The starting design was a 72-residue minibinder that rested its first and third helices against a STAS domain-containing protein from Pseudoalteromonas. All structures and binding effects described here were computed, not measured.

Target sequence: MFSVHGQWQIDITPPTVFVNLVGAFNSEGVAALVQEARTRWQDYQPGQLHCAVVNLSQFEMTTADSIAALKAYCKDMEQRGYRQIDYIGIDALTRKFICELWTESDIKVQMYLDVAAYLSQHPSYRGAASWLD

Starting design: SSFLDEIIEVVREEAREMSDDLGAVVREALEEVEAERAAIIAASGPLTEEEEEELMDRLMRVVHEAKRRARQ

Modelled complex:
């Protein structure tokens, strides 16, 4: 049995879910993260949460065996009514993983270099989570 | 091309942007991954999903460590 690796913070202000991911994740960490996200959205009607903002600025890596679980979670997000996902702090390698996760989806995916770039385009989100300063 | 091929190509480009020492470490890992993939294909045919994931993880660990050292 392997322990959960990775840290995260989830804040919800409808219609948007704000997620901060920190460190290196193993498959157990990814499973725990997606389970918490699924649990949190059950307090809302389908479609009530339809945008996510995911900060990867402090994200380091995940194991490749987590890709299938993440793809399943991406499908669940679509079925739940998500239509827009914004990623922050991506590099070229992370971009490839994100594109692979959403390969079969029509969801709108946008990517930003860092929090400053994101807030320049979305100033009303300043302070929506502690990491959005 | 496969998803592993896409990752290899991105990692090769990132290695060009690293310091000479860190770029060389990443380039060596790329060569090892490509050689092992070629050996598996020659012996057993196309990689299984598990084999592809293992090679990808090996490469990703080296890249992650190189980026960590670059930040120090």
């Amino acid at each position: 049995m392997f322990s959960v690796h990775g840290q995260w913070q989830i804040d919800i202000t409808p219609p948007t879910v704000f997620v901060n991911l920190v460190g290196a994740f193993n498959s157990e960490g990814v499973a725990a993260l997606v389970q918490e996200a699924r649990t949190r959205w059950q307090d809302y009607q389908p479609g009530q949460l339809h945008c996510a903002v995911v900060n990867l600025s402090q994200f380091e890596m995940t194991t490749a065996d987590s890709i299938a679980a993440l793809k399943a979670y991406c499908k669940d997000m679509e079925q739940r009514g998500y239509r827009q996902i914004d990623y922050i702090g991506i590099d070229a390698l992370t971009r490839k993983f994100i594109c692979e996760l959403w390969t079969e989806s029509d969801i709108k995916v946008q990517m930003y270099l860092d929090v400053a770039a994101y807030l320049s385009q979305h100033p009303s989100y300043r302070g929506a989570a502690s990491w959005l300063d | 091309s496969s998803f592993l091929d896409e990752i290899i190509e991105v990692v090769r480009e990132e290695a060009r942007e690293m310091s000479d020492d860190l770029g060389a470490v990443v380039r060596e890992a790329l060569e090892e991954v490509e050689a092992e993939r070629a050996a598996i294909i020659a012996a057993s045919g196309p990689l299984t999903e598990e084999e592809e994931e293992e090679l990808m993880d090996r490469l990703m660990r080296v890249v992650h460590e190189a980026k960590r050292r670059a930040r120090q």

In the binder's first helix, Phe3, Ile7 and Val10 covered a target helix bearing Leu93, Lys96 and Phe97. The binder's third helix ran from the target's Ala64 to its acidic loop residues Glu60 and Asp91.

The first variant put arginine in place of the binder's Phe3, whose ring lay against the target's Lys96, Phe97 and Glu100. This was predicted to diminish binding greatly. No reliable pose emerged, probably because a flexible, charged side chain cannot stand in for an aromatic ring on this partly nonpolar patch.

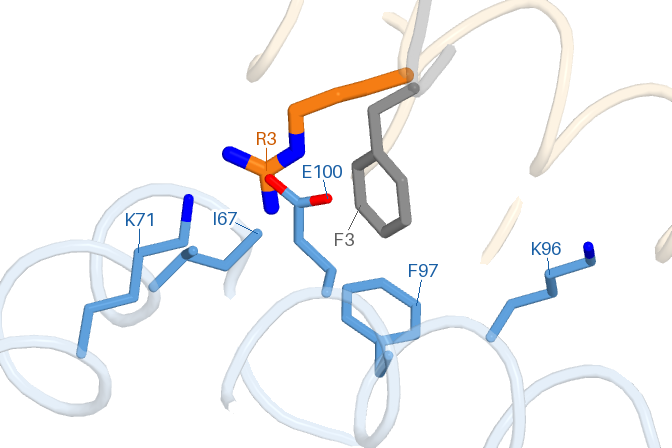
Arginine (orange) in place of Phe3 (gray), overlaid on the earlier pose, with target residues including Lys96, Phe97 and Glu100 in blue. Here and below, any dashes link polar atoms that lie close in one sampled model; the description keeps to bonds found in a majority of the models.

Next came alanine in place of the binder's Glu6, which formed a salt bridge with the target's Lys96. The change was computed to be unfavorable. Alanine touched the target's Lys96 and Glu100, but contacts gained elsewhere apparently could not repay the lost charge pair.

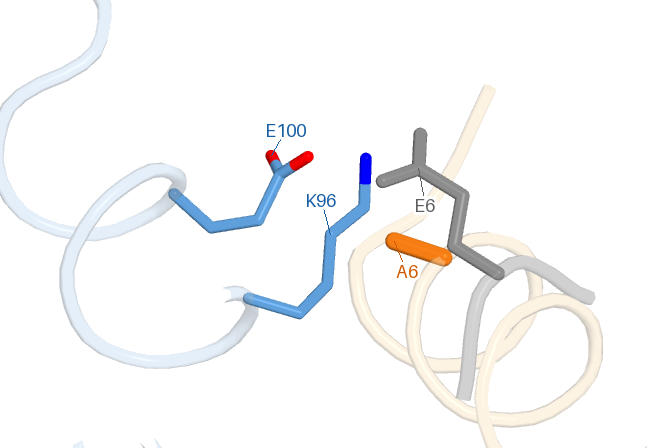
Alanine in place of Glu6, with the target's Lys96 and Glu100.

On the binder's third helix, threonine went in place of Met60, which leaned on the target's Leu93 and Phe97. Predicted binding diminished sharply, and the binder found no dependable position. A short, polar side chain probably cannot fill this hydrophobic space.

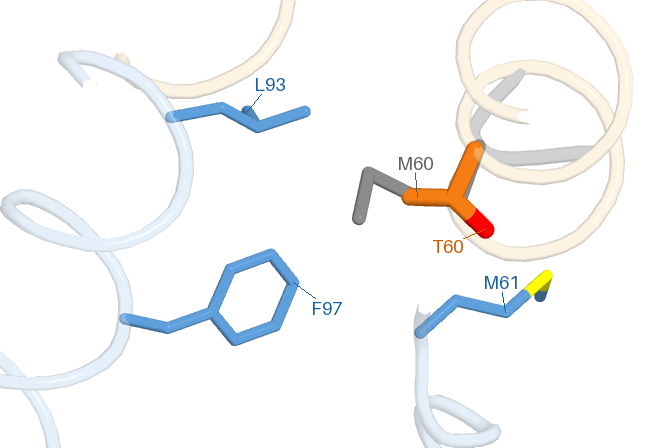
Threonine in place of Met60, overlaid on the earlier pose, with the target's Met61, Leu93 and Phe97.

The same two target residues met the binder's Ile7. Methionine in place of Ile7 was computed to be unfavorable. It kept the target's Leu93 but traded Phe97 for Lys96, suggesting that branched isoleucine fitted better beside the aromatic ring.

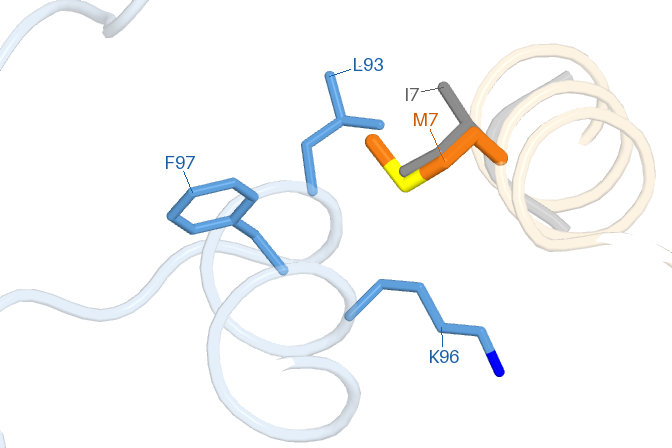
Methionine in place of Ile7, with the target's Leu93, Lys96 and Phe97.

Another variant had tryptophan in place of Glu53, a third-helix binder residue touching the target's Ala64 and Asp65. The computed effect was strongly unfavorable. The complex could not be modelled with confidence, perhaps because the large ring lacked room.

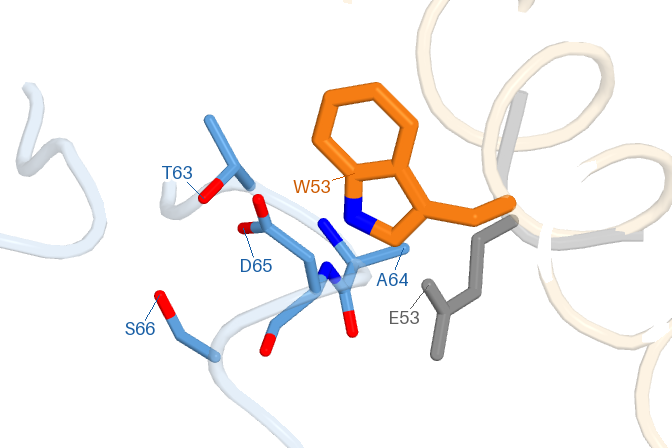
Tryptophan in place of Glu53, overlaid on the earlier pose, with the target's Ala64 and Asp65.

Arginine was then tried in place of the binder's His64, which hydrogen-bonded to the target's Glu60 and touched its Met61. This was predicted to diminish binding severely, leaving the pose uncertain. Although arginine can pair with glutamate, this loop may need the compact shape of histidine.

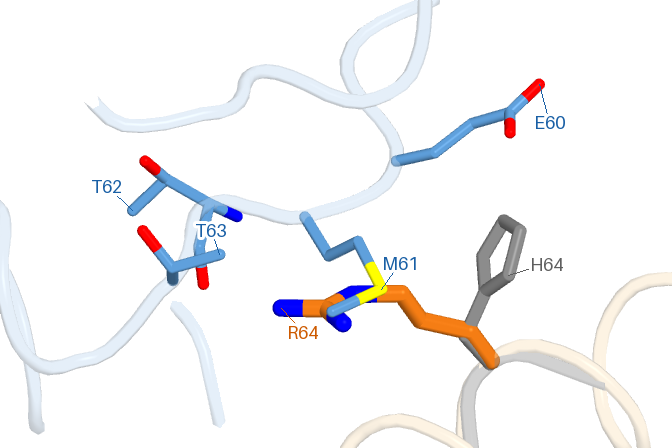
Arginine in place of His64, overlaid on the earlier pose, with the target's Glu60 and Met61.

The binder's Arg61, also on the third helix, only grazed the target's Met61. Proline in place of Arg61 was computed to be highly unfavorable, with no trustworthy pose. Proline lacks the backbone hydrogen needed for helical hydrogen bonding, so it probably distorted the helix.

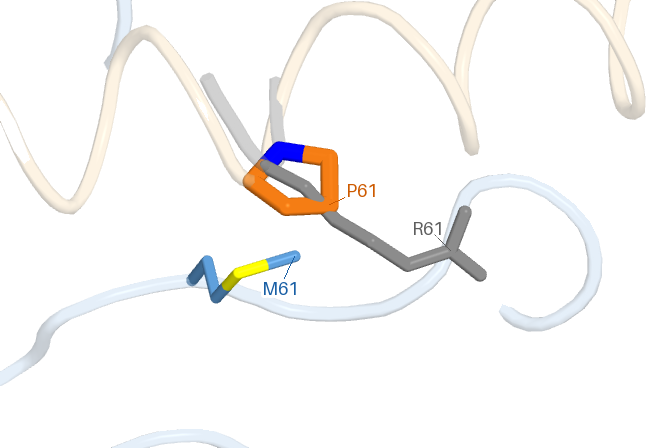
Proline in place of Arg61, overlaid on the earlier pose, with the target's Met61.

Leucine in place of the binder's Arg61 altered the same glancing contact. Predicted binding was about the same, and the starting design remained the running best. Leucine likewise only brushed the target's Met61, suggesting that the backbone mattered more here than the side chain.

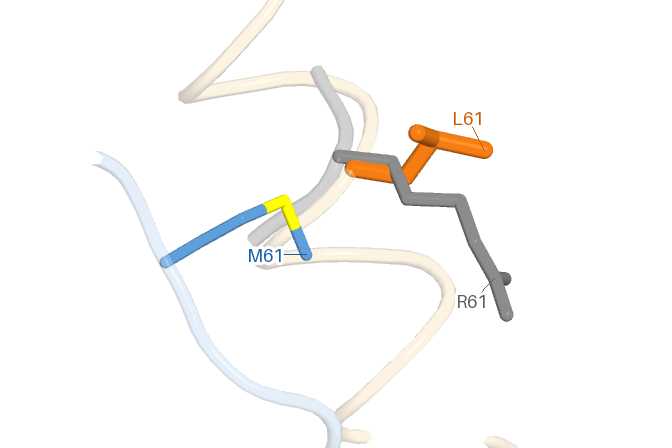
Leucine in place of Arg61, with the target's Met61.

Near the binder's C-terminus, lysine went in place of Arg71, which had no consistent partner on the target. The change was computed to be neutral and was not kept. Lysine found no regular partner either, so the swap presumably disturbed little.

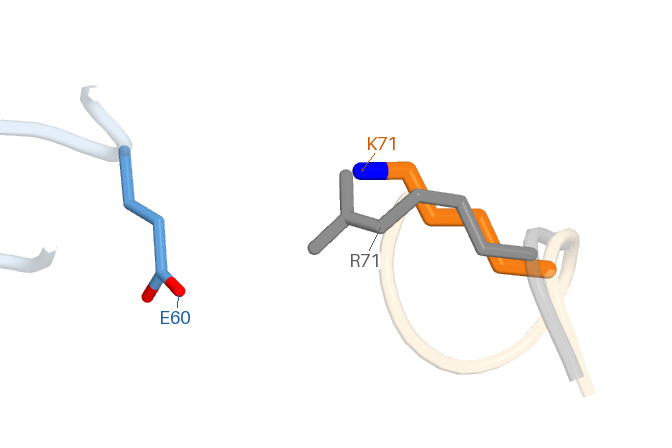
Lysine in place of Arg71, with the target's Glu60.

Back on the binder's first helix, glycine went in place of Val10, which sat against the target's Ala92, Leu93 and Lys96. This was predicted to boost binding, and the variant became the running best. Glycine hardly reached those residues, but the binder's Phe3, Glu9 and Glu13 now met the target's Ile67, Lys96 and Ala92, respectively, while Phe3 left Lys96. Removing the side chain may have let the helix settle closer, outweighing glycine's usual cost to helix stability.

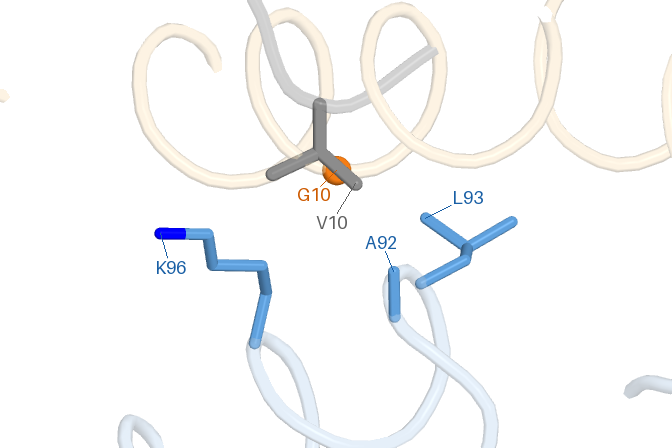
Glycine in place of Val10, with the target's Ala92, Leu93 and Lys96.

With Gly10 carried forward, glycine was tried in place of the binder's Val11, which rested on the target's Leu93. Predicted binding diminished. That contact faded and nothing was gained elsewhere, so this valine seems to have supplied useful packing.

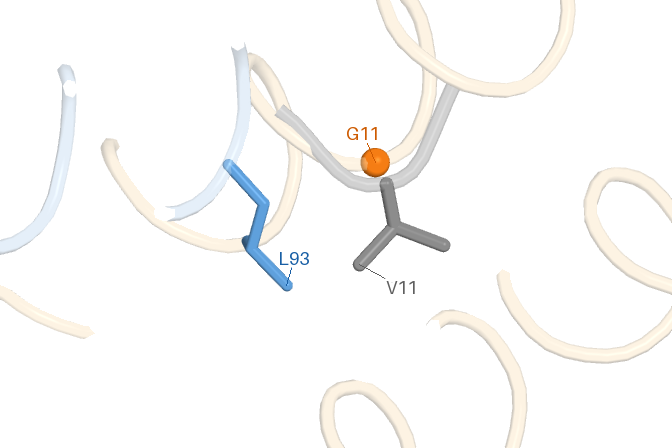
Glycine in place of Val11, with the target's Leu93.

On the third helix, the binder's Asp57 lay against the target's Ala64 and hydrogen-bonded to its backbone. Phenylalanine in place of Asp57 was computed to be very unfavorable and gave no convincing complex. The ring cannot make that bond, and it may also have crowded the site.

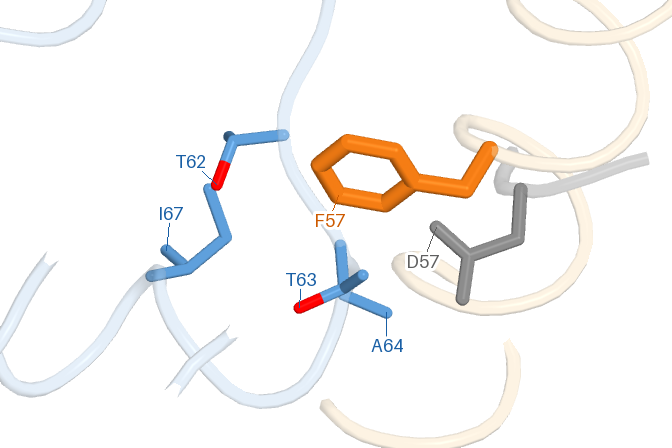
Phenylalanine in place of Asp57, overlaid on the earlier pose, with the target's Thr63 and Ala64.

The following variant put leucine in place of the binder's Glu53, still beside the target's Ala64 and Asp65. It was predicted to boost binding greatly and became the running best. Leucine nestled against the target's Ala64, and the binder's Phe3 gained the target's Lys71 and Leu101, although binder Glu6 drew near the similarly charged target Glu100. Leucine probably relieved repulsion from the target's Asp65 and offered a nonpolar surface without tryptophan's bulk.

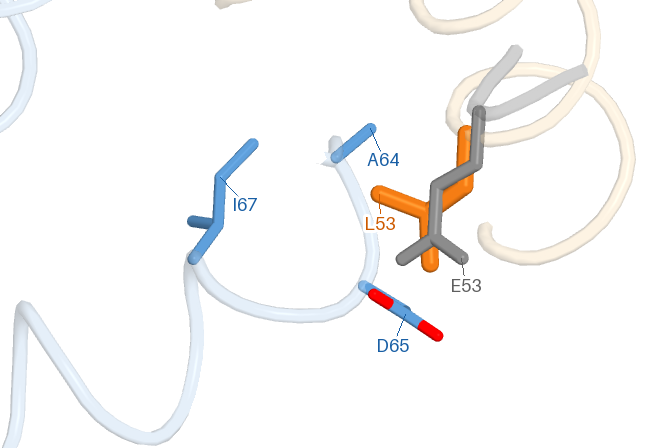
Leucine in place of Glu53, with the target's Ala64, Asp65 and Ile67.

In the binder now carrying Gly10 and Leu53, glutamine went in place of Arg61, which still skimmed the target's Met61. Predicted binding was essentially unchanged, so arginine stayed. Glutamine made an equally faint contact, as might be expected at the edge of an interface.

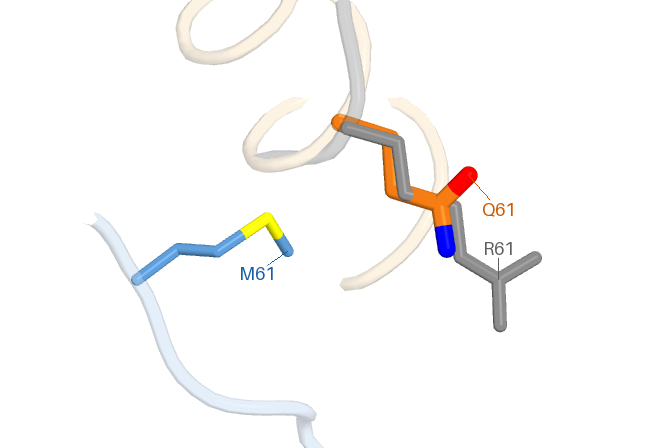
Glutamine in place of Arg61, with the target's Met61.

Threonine in place of the binder's Met60 was tried again, with the methionine now touching the target's Ala64 and Phe97. The change was computed to be unfavorable. A pose survived this time, but threonine made only faint contacts, and the binder's Phe3 lost the target's Lys71 and Leu101. The interface apparently still needed methionine's reach.

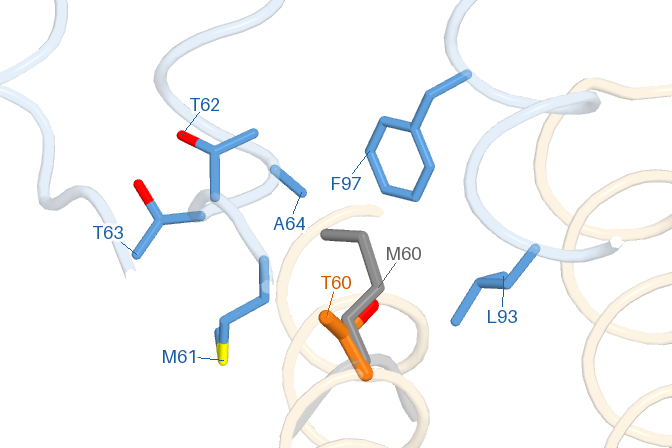
Threonine in place of Met60, with the target's Met61, Thr62, Leu93 and Phe97.

Serine came next in place of the binder's Asp57, which retained its hydrogen bond to the backbone of the target's Ala64. This was predicted to diminish binding steeply, with no well-defined pose. Serine is small, so the likely loss was aspartate's reach and charge, which suit bonding to a backbone amide.

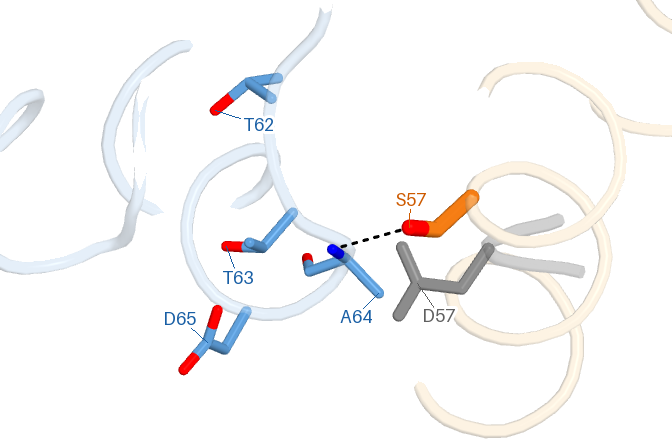
Serine in place of Asp57, overlaid on the earlier pose, with the target's Thr63 and Ala64.

Glycine in place of the binder's Leu53 removed a side chain that sat on the target's Ala64. The computed effect was unfavorable. Glycine scarcely reached that alanine, and despite some new contacts elsewhere, the binder's Phe3 lost the target's Lys71 and Leu101. Leucine therefore seems to have contributed packing of its own, beyond removing a negative charge.

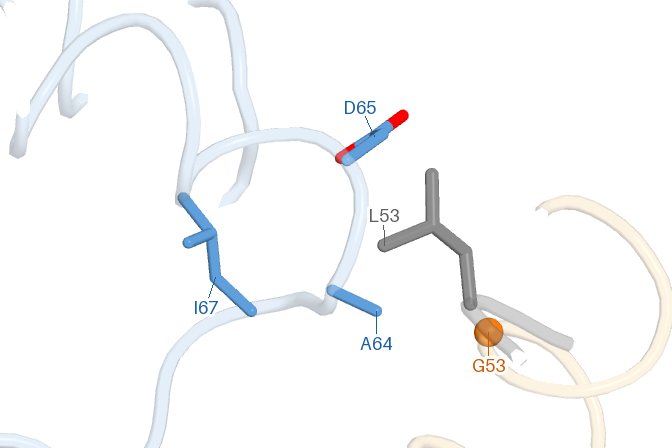
Glycine in place of Leu53, with the target's Ala64, Asp65 and Ile67.

The best design overall carried glycine in place of Val10 and leucine in place of Glu53, which together were predicted to boost binding greatly over the start.

Final design: SSFLDEIIEGVREEAREMSDDLGAVVREALEEVEAERAAIIAASGPLTEEEELELMDRLMRVVHEAKRRARQ

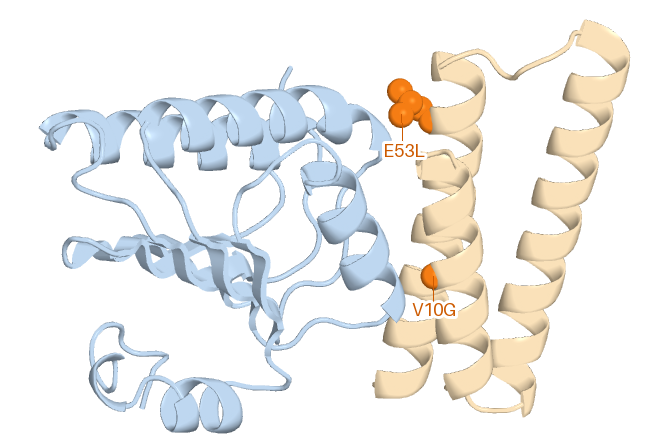
The final complex, with the target pale blue, the binder pale orange and the changed positions, Gly10 and Leu53, as orange spheres.

Against this target, the predictions favored a binder that covered the nonpolar surface around the target's Leu93 and Phe97. On the binder, that meant an aromatic ring at position 3, branched hydrophobic side chains at 7 and 11, and a long nonpolar one at 60. Size mattered too: glycine was preferred to valine at 10, and a medium-sized nonpolar residue suited 53. The favored polar anchors were the binder's Glu6, Asp57 and His64, paired respectively with the target's Lys96, Ala64 backbone and Glu60. Binder positions 61 and 71 tolerated helix-compatible changes without predicted gain.

The predictions argued against giving the binder arginine at 3 or 64, proline within the third helix, or an acid, a bulky ring or glycine at 53. They also discouraged shortening the side chains at 6, 11 and 60, and giving up the aspartate at 57.